# Nanobody design against an actinomycete glutaredoxin domain

The target is a glutaredoxin domain-containing protein from Actinomycetes, and the sequence used may be just one domain of it.

Target sequence: MVAPRMRTVPVAIYGHRWCGITQLIRRALDRAGIGYDYVDLDEHPSVYSRLEALTSGRLRTPVVHIDGEWLMEPSLRQVQAVLARHGVRL

The binder is a 116-residue nanobody (VHH).

Starting sequence: EVQLQASGGGLVQAGGSLRLSCAASRSLLSFFLMGWYRQAPGKQRELVASIAIGDIIKYPDSVKGRFAISRDNAENTVYLQMNSLKPEDTAVYYCNTVDAGLEDFWGQGTQVTVSS

Here is the predicted structure of the unmutated complex.
Amino acid sequence: MVAPRMRTVPVAIYGHRWCGITQLIRRALDRAGIGYDYVDLDEHPSVYSRLEALTSGRLRTPVVHIDGEWLMEPSLRQVQAVLARHGVRL
Amino acid sequence: EVQLQASGGGLVQAGGSLRLSCAASRSLLSFFLMGWYRQAPGKQRELVASIAIGDIIKYPDSVKGRFAISRDNAENTVYLQMNSLKPEDTAVYYCNTVDAGLEDFWGQGTQVTVSS
């Protein structure tokens, strides 16, 4: 019995509209038909402040959460690798 | 819900060492931050050590150089190595995590008592 393919996993991206890496990741997910939540940190200052505090002022964006796994300033390749571990291909 | 189980406290003489452990009920990769706090009677709870995503580690000056936070992802366990202990380190020590919802979870405390 093979596990279900293309299982939808929770994905959240915390970043800025002006950030090239953030938009690259979003475009790749959009093209693959993978749903995600996008939190624009310029529109959500309380979330931004919380993340800064938790990282002791060393926050690097984007921050990506994939099905229980956190990534800070990941490359697209790193996002792909994590998604693959969770049964999702870009 | 996250369950955290702290252990390793006890009575130790000044200058001694203890290692605290915090076993988590889920993968440590799921936490944005893991940390240790302490509270002495009549005092506010204070941060002792934290490790956040990206291996961002923080210590207050009162313990820097004496305490070290570490983790074992395979065992879902966070450690606090406490060296050169002083009577001022006497407190109940609590482990803490911050999850995907950015909510805090706390373990039960473990008592550390440092005698002169």

The site on the target combines a helical stretch (Val47, Arg50, Leu51, Leu54, Thr55), strand residues (Tyr14, Val63, His65, Glu69, Trp70, Met72) and loop residues (Ser56, Arg58, Gly68). Numbering is sequential along each chain, with no antibody scheme applied, and all substitutions are in the binder. Every structure and binding outcome here is computed, not measured. Each design is built on the current lead and compared with it, beginning with the starting nanobody.

## 1. Ser30→Ala and Phe32→Glu

When Ser30→Ala and Phe32→Glu are introduced in CDR1, predicted binding is severely impaired. The model cannot place this design reliably. In the current lead, Ser30 hydrogen-bonds to target Gly68 and Trp70, while Phe32 nestles among target Leu51, Leu54, Thr55 and Trp70. A carboxylate in that largely hydrophobic patch is a plausible cause, though the two substitutions are not separated.

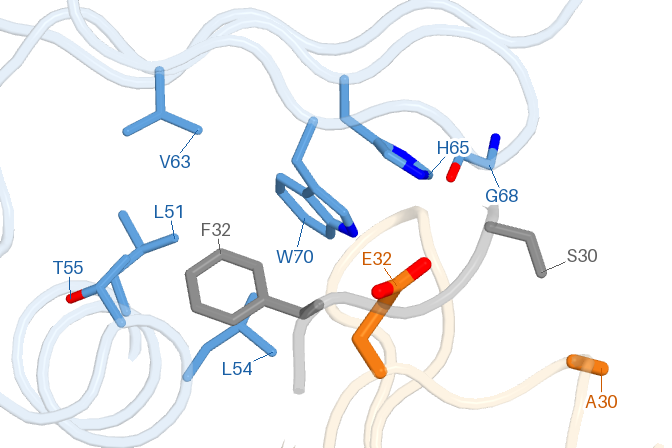
Ser30→Ala and Phe32→Glu near target Leu51, Leu54, Gly68 and Trp70, with old side chains in gray, new ones in orange and target residues in blue. Here and below, any dashes link polar atoms that lie close in one sampled model; the text counts only contacts that most of the models share.

## 2. Met34→Leu and Lys58→Asn

As a result of Met34→Leu in CDR1 and Lys58→Asn in CDR2, predicted affinity rises. Neither residue at position 34 makes lasting contact with the target. Lys58 only grazes target Ser56, whereas the shorter, neutral Asn58 rests against it and forms a hydrogen bond. That bond may explain the gain, but this design cannot apportion credit. The pair becomes part of the current lead.

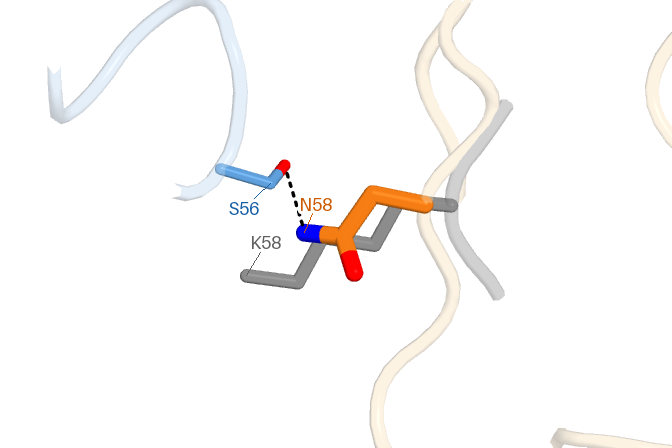
Lys58→Asn beside target Ser56.

## 3. Phe31→Ile

According to the model, Phe31→Ile in CDR1 likely diminishes binding by a large margin. Both side chains merely brush target Trp70, so the contacts do not explain the loss. The aromatic ring may help shape the loop, and it is retained.

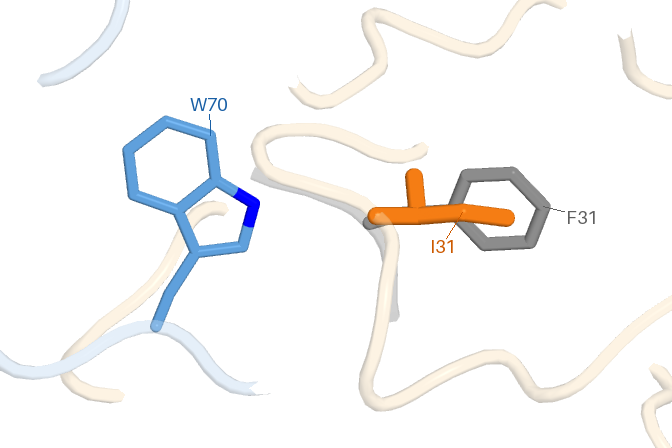
Phe31→Ile near target Trp70.

## 4. Ser30→Leu

For Ser30→Leu in CDR1, predicted affinity declines from the current lead. The backbone hydrogen bond to target Trp70 survives, and leucine adds contact with target Gly68. The contacts offer no clear reason for the decline, although a bulky hydrophobic group may fit this loop less comfortably than serine.

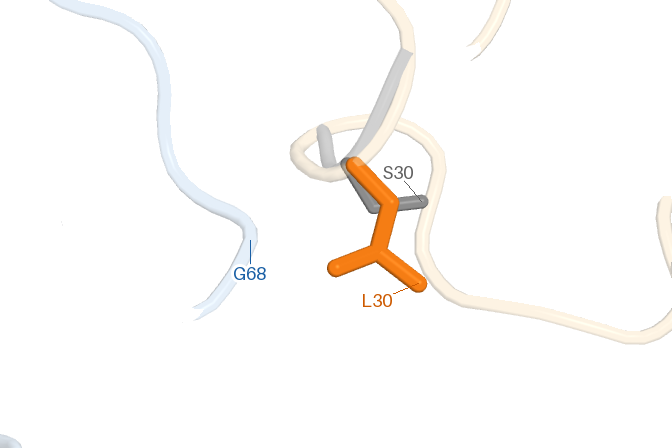
Ser30→Leu beside target Gly68.

## 5. Asn58→Val and Val98→Met

With Asn58→Val in CDR2 and Val98→Met in CDR3, the predicted verdict is a major impairment. No dependable complex emerges. Valine cannot reproduce a side-chain hydrogen bond from Asn58 to target Ser56, and methionine could crowd the spot where Val98 meets target Leu54. Either or both may be responsible.

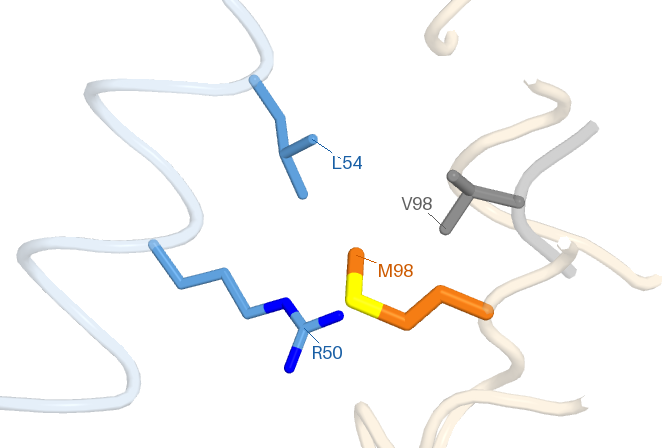
Val98→Met near target Arg50 and Leu54.

## 6. Ile56→His and Asp104→Arg

Following Ile56→His in CDR2 and Asp104→Arg in CDR3, predicted affinity falls steeply. The binding arrangement becomes uncertain. In the current lead, Ile56 lies against target Thr55, Arg58 and Met72, and Asp104 forms a salt bridge with target Arg50. This design makes the first position more polar and reverses the charge of the second, so both substitutions are reasonable suspects.

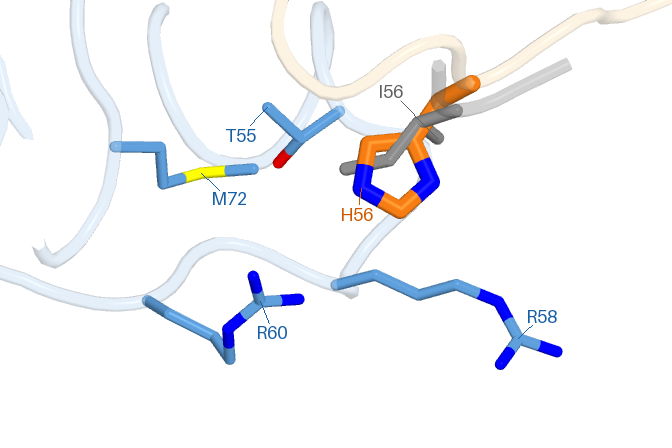
Ile56→His among target Thr55, Arg58, Arg60 and Met72.

## 7. Leu29→Ser

The model suggests that Leu29→Ser in CDR1 enhances binding. Leucine has only glancing contact with target Gly68 and Trp70, and serine is similarly peripheral, also skimming target Glu69. Elsewhere, binder Ile53 loses its contact with target Met72. These changes do not account for the gain, but a small polar residue may suit the rim of the interface better than a poorly buried leucine. This design becomes the current lead.

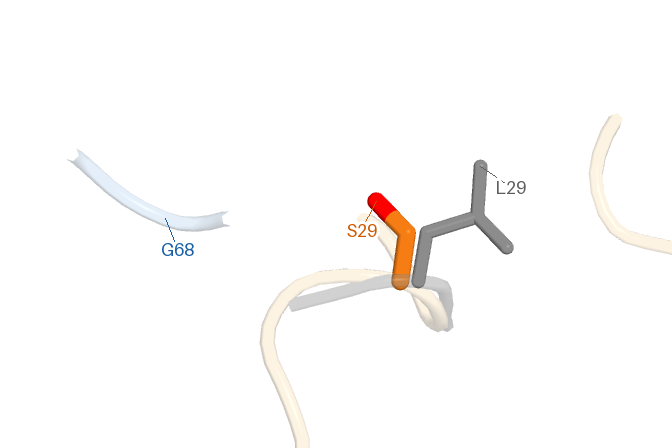
Leu29→Ser near target Gly68.

## 8. Phe32→Leu

The affinity forecast for Phe32→Leu in CDR1 is a sharp decline from the current lead. Leucine still reaches target Leu51, Leu54 and Trp70, but not Thr55. Binder Ile53 picks up that threonine, and binder Ala100 shifts from target His65 to Trp70. Binder Leu102 loses both its backbone hydrogen bond to target Arg50 and its contact with target Leu51. Hydrophobicity alone seems insufficient here, and the ring's size and shape may also keep CDR3 seated.

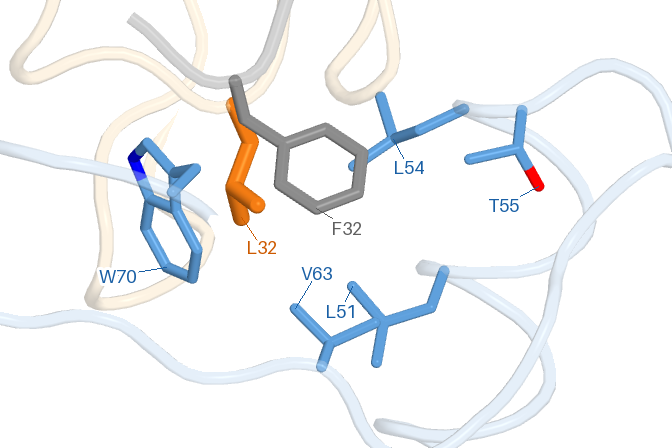
Phe32→Leu among target Leu51, Leu54, Thr55, Val63 and Trp70.

## 9. Ala100→Trp

If Ala100→Trp is introduced in CDR3, binding is expected to suffer greatly. Tryptophan keeps alanine's contact with target His65 and extends to target Trp70. Binder Ser30 also gains contact and a backbone hydrogen bond with target Gly68, and binder Ile53 regains target Met72. The richer interface does not explain the loss, though strain from fitting so large a ring is possible.

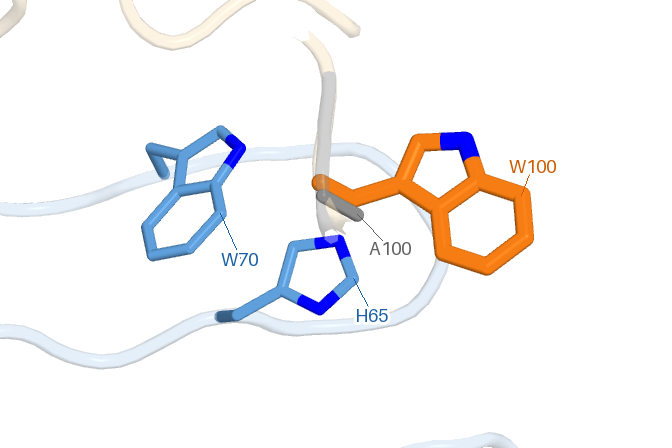
Ala100→Trp beside target His65 and Trp70.

## 10. Asn58→Lys

As a result of Asn58→Lys, which restores the starting CDR2 residue, much predicted affinity is lost. The hydrogen bond to target Ser56 disappears and only a faint contact remains, a loss not offset by binder Ile53 recovering target Met72. Because binder Leu34 stays in place, this design isolates the value of Asn58 and suggests that it contributes to the gain in design 2.

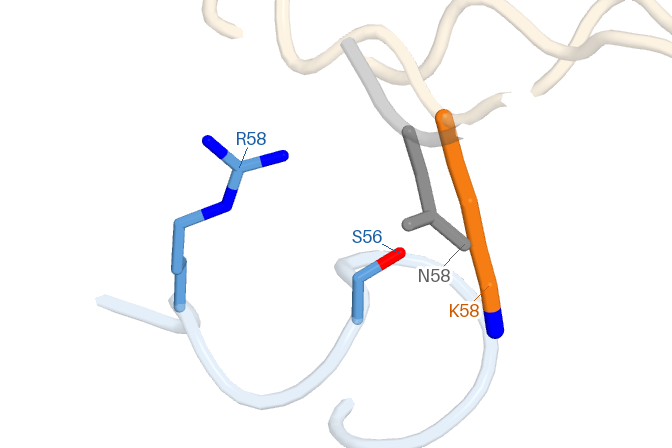
Asn58→Lys near target Ser56 and Arg58.

## 11. Phe32→Leu and Gly54→Arg

From the model's results, Phe32→Leu in CDR1 with Gly54→Arg in CDR2 likely weakens binding greatly. Glycine hardly meets target Met72, while arginine lies against it and hydrogen-bonds to its backbone. Binder Ile53 also gains that methionine as binder Ile56 loses it, and binder Ala100 bonds through its backbone to target Tyr14.

However, Leu32 misses target Leu51 and Thr55, and binder Leu102 loses its bond to target Arg50. Phe32→Leu alone already gives a large predicted loss, so the arginine fails to rescue it, and its own effect remains unknown.

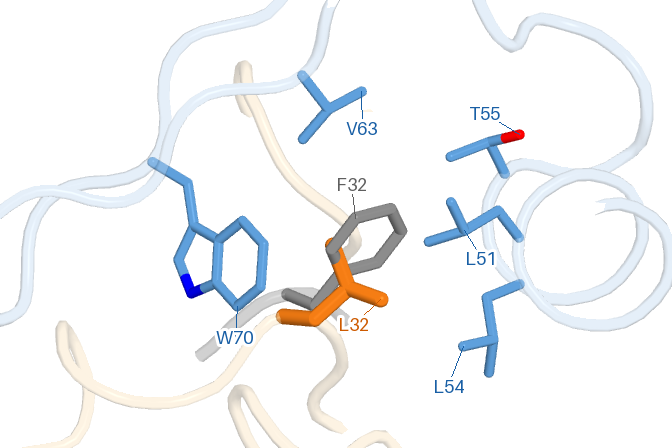
Phe32→Leu with target Leu51, Leu54, Thr55, Val63 and Trp70.

## 12. Ile56→Tyr

For Ile56→Tyr in CDR2, modelled affinity lands far below the current lead. The model finds no convincing way to dock this design. The space bordered by target Thr55, Arg58 and Met72 appears to suit a compact aliphatic side chain better than a ring with a polar group. That reading also fits the histidine in design 6, although it is not tested alone.

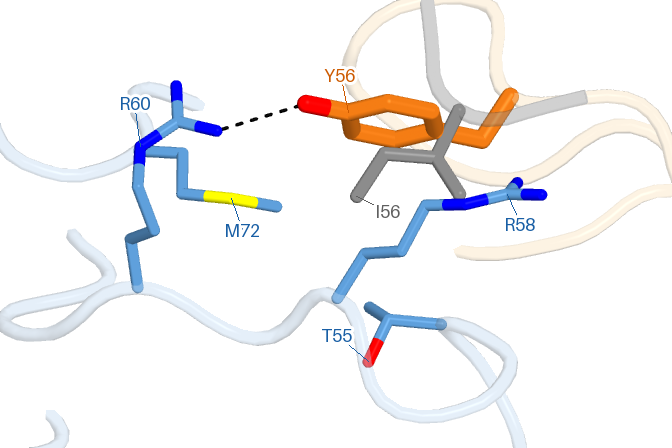
Ile56→Tyr among target Thr55, Arg58, Arg60 and Met72.

## 13. Phe31→Ile and Ile57→Leu

When Phe31→Ile in CDR1 is combined with Ile57→Leu in CDR2, predicted binding is impaired. Position 31 still just skirts target Trp70, and Leu57 preserves the backbone hydrogen bond to target Arg58. Binder Ser30 gains contact with target Gly68, while binder Ile53 loses target Val63. The decline is milder than in design 3, but the current lead has since changed, so Leu57 cannot be credited with softening it.

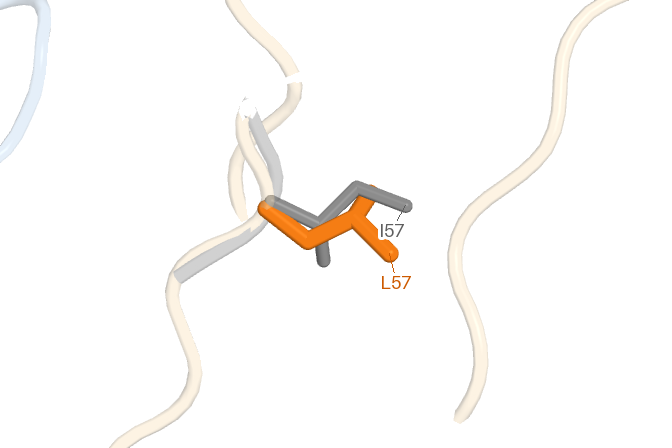
Ile57→Leu, with no target residue close enough to be drawn.

## 14. Phe32→Val

With Phe32→Val in CDR1, predicted affinity drops heavily. The complex can no longer be modelled with confidence. Valine is shorter even than leucine and probably cannot span target Leu51, Leu54, Thr55 and Trp70 as the phenyl ring does.

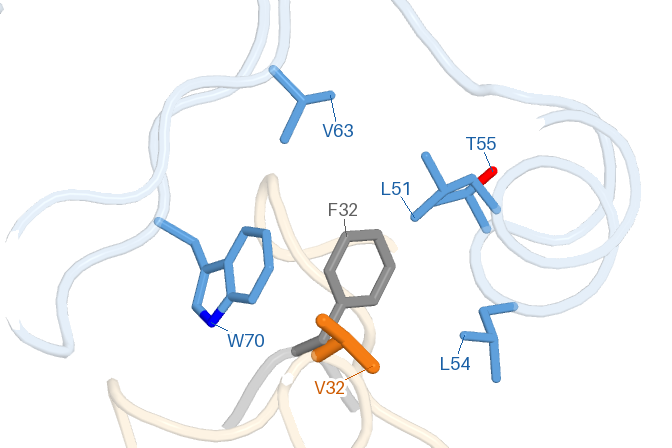
Phe32→Val facing target Leu51, Leu54, Thr55, Val63 and Trp70.

## 15. Ser29→Thr and Leu33→Ser

The model indicates that Ser29→Thr and Leu33→Ser, both in CDR1, likely strengthen binding. Threonine keeps serine's light contacts with target Gly68, Glu69 and Trp70. Leu33 rests on target Leu54, whereas Ser33 scarcely reaches it. That hydrophobic contact therefore seems dispensable, but the contacts do not explain the gain, and neither substitution is tested alone. Both are carried forward in the current lead.

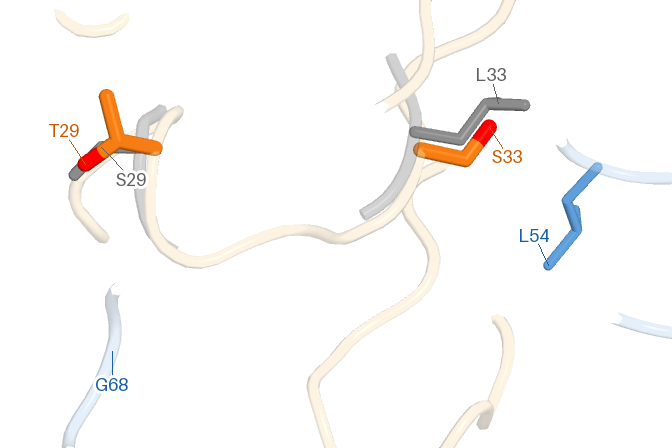
Ser29→Thr and Leu33→Ser near target Gly68 and Leu54.

## 16. Phe32→Leu

In this background, the affinity prediction for Phe32→Leu is a steep decline from the current lead. Leucine again misses target Thr55, which binder Ile53 takes up. Binder Ala100 leaves target His65, and binder Leu102 trades target Leu51 for Val47. The resemblance to design 8 supports the inference that Phe32 both fills its patch and helps position CDR3.

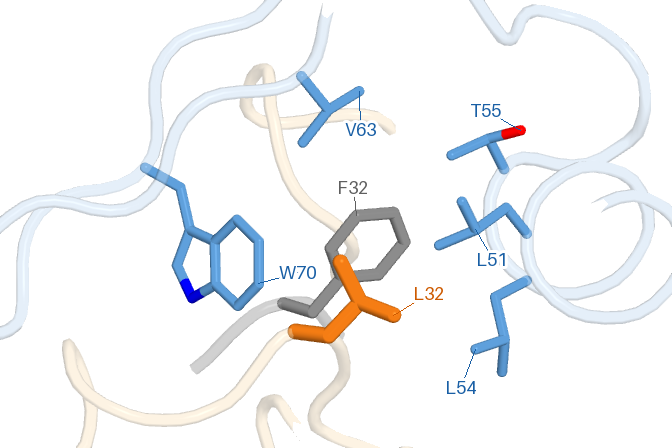
Phe32→Leu amid target Leu51, Leu54, Thr55, Val63 and Trp70.

## 17. Phe32→His and Ala52→Asp

If Phe32→His in CDR1 and Ala52→Asp in CDR2 are introduced, the expected result is much weaker binding. No trustworthy binding mode is found. Histidine offers a smaller, more polar ring to the hydrophobic patch, and aspartate puts a charge where Ala52 sits against target Thr55. Both could be costly to bury, and their effects cannot be separated.

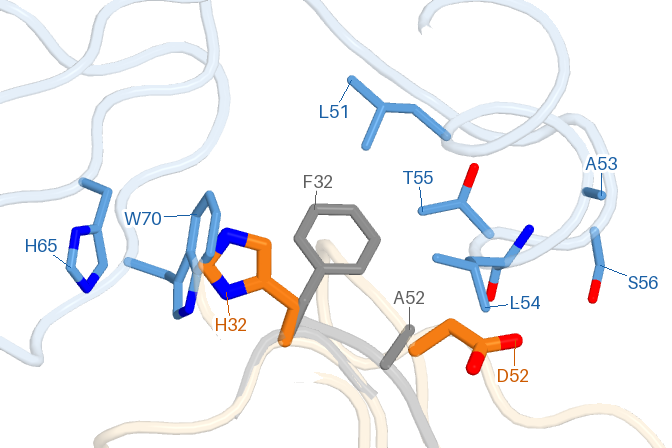
Phe32→His and Ala52→Asp, laid onto the earlier design's pose, near target Leu51, Leu54, Thr55 and Trp70.

## 18. Leu102→Gln

As a result of Leu102→Gln in CDR3, computed affinity is greatly reduced. Leucine leans on target Leu51 and makes a backbone hydrogen bond to target Arg50. Glutamine loses both and only grazes the arginine, while a backbone bond gained between binder Ser30 and target Gly68 does not compensate. The hydrophobic side chain probably holds the CDR3 backbone within bonding distance.

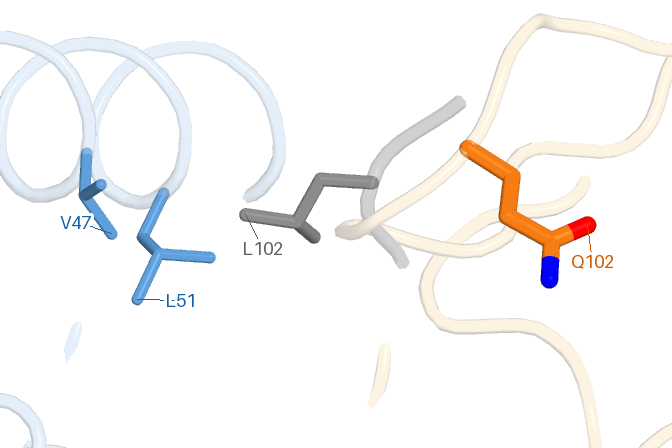
Leu102→Gln near target Val47 and Leu51.

## 19. Thr29→Tyr

By the model's account, Thr29→Tyr in CDR1 likely diminishes binding. Tyrosine makes the same marginal contacts with target Gly68, Glu69 and Trp70, so the contacts leave the decline unexplained. Together with the gain from Leu29→Ser, it suggests that bulk is unhelpful at this edge.

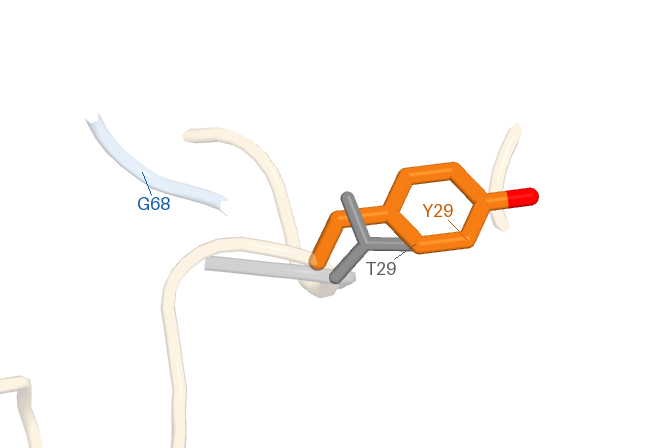
Thr29→Tyr near target Gly68.

## The final design

Design 15 is the best overall, with a confidently modelled interface and predicted binding far better than the start. It carries Leu29→Thr (by way of serine), Leu33→Ser, Met34→Leu and Lys58→Asn.

Final sequence: EVQLQASGGGLVQAGGSLRLSCAASRSLTSFFSLGWYRQAPGKQRELVASIAIGDIINYPDSVKGRFAISRDNAENTVYLQMNSLKPEDTAVYYCNTVDAGLEDFWGQGTQVTVSS

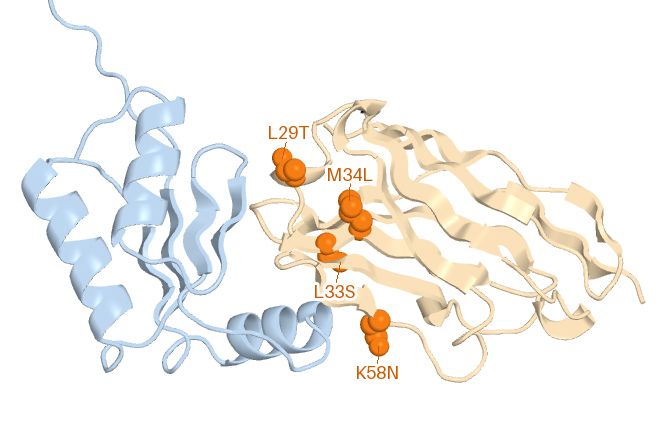
The whole final complex, with the target in pale blue, the binder in pale orange and side chains that differ from the start as orange spheres.

## What this target wants from a binder

The predictions favor a hydrophobic center built around binder Phe32, spanning target Leu51, Leu54, Thr55 and Trp70. Every design that replaces it fares far worse, even with leucine. They also favor aliphatic residues at binder Ile56, against target Thr55, Arg58 and Met72, and at binder Leu102, against target Leu51. Binder Ile53 adds contact with target Val63, Trp70 and Met72, though it is never varied.

Around that center, the predictions favor binder Asn58 for its hydrogen bond to target Ser56. The final model also has backbone bonds from binder Ser30, Ile57 and Leu102 to target Trp70, Arg58 and Arg50, respectively. Binder Asp104 forms a salt bridge with target Arg50. Keeping it, along with binder Ala52 and Val98, is prudent, but these three are only ever changed alongside other residues.

At the edges, the predictions favor small polar residues at binder positions 29 and 30, alanine over tryptophan at 100, and keeping Phe31 despite its slight contact. Serine is accommodated at binder position 33. The predictions argue against polar replacements in the hydrophobic center and against adding bulk just to reach more of the target, since extra contacts repeatedly accompany weaker predicted binding.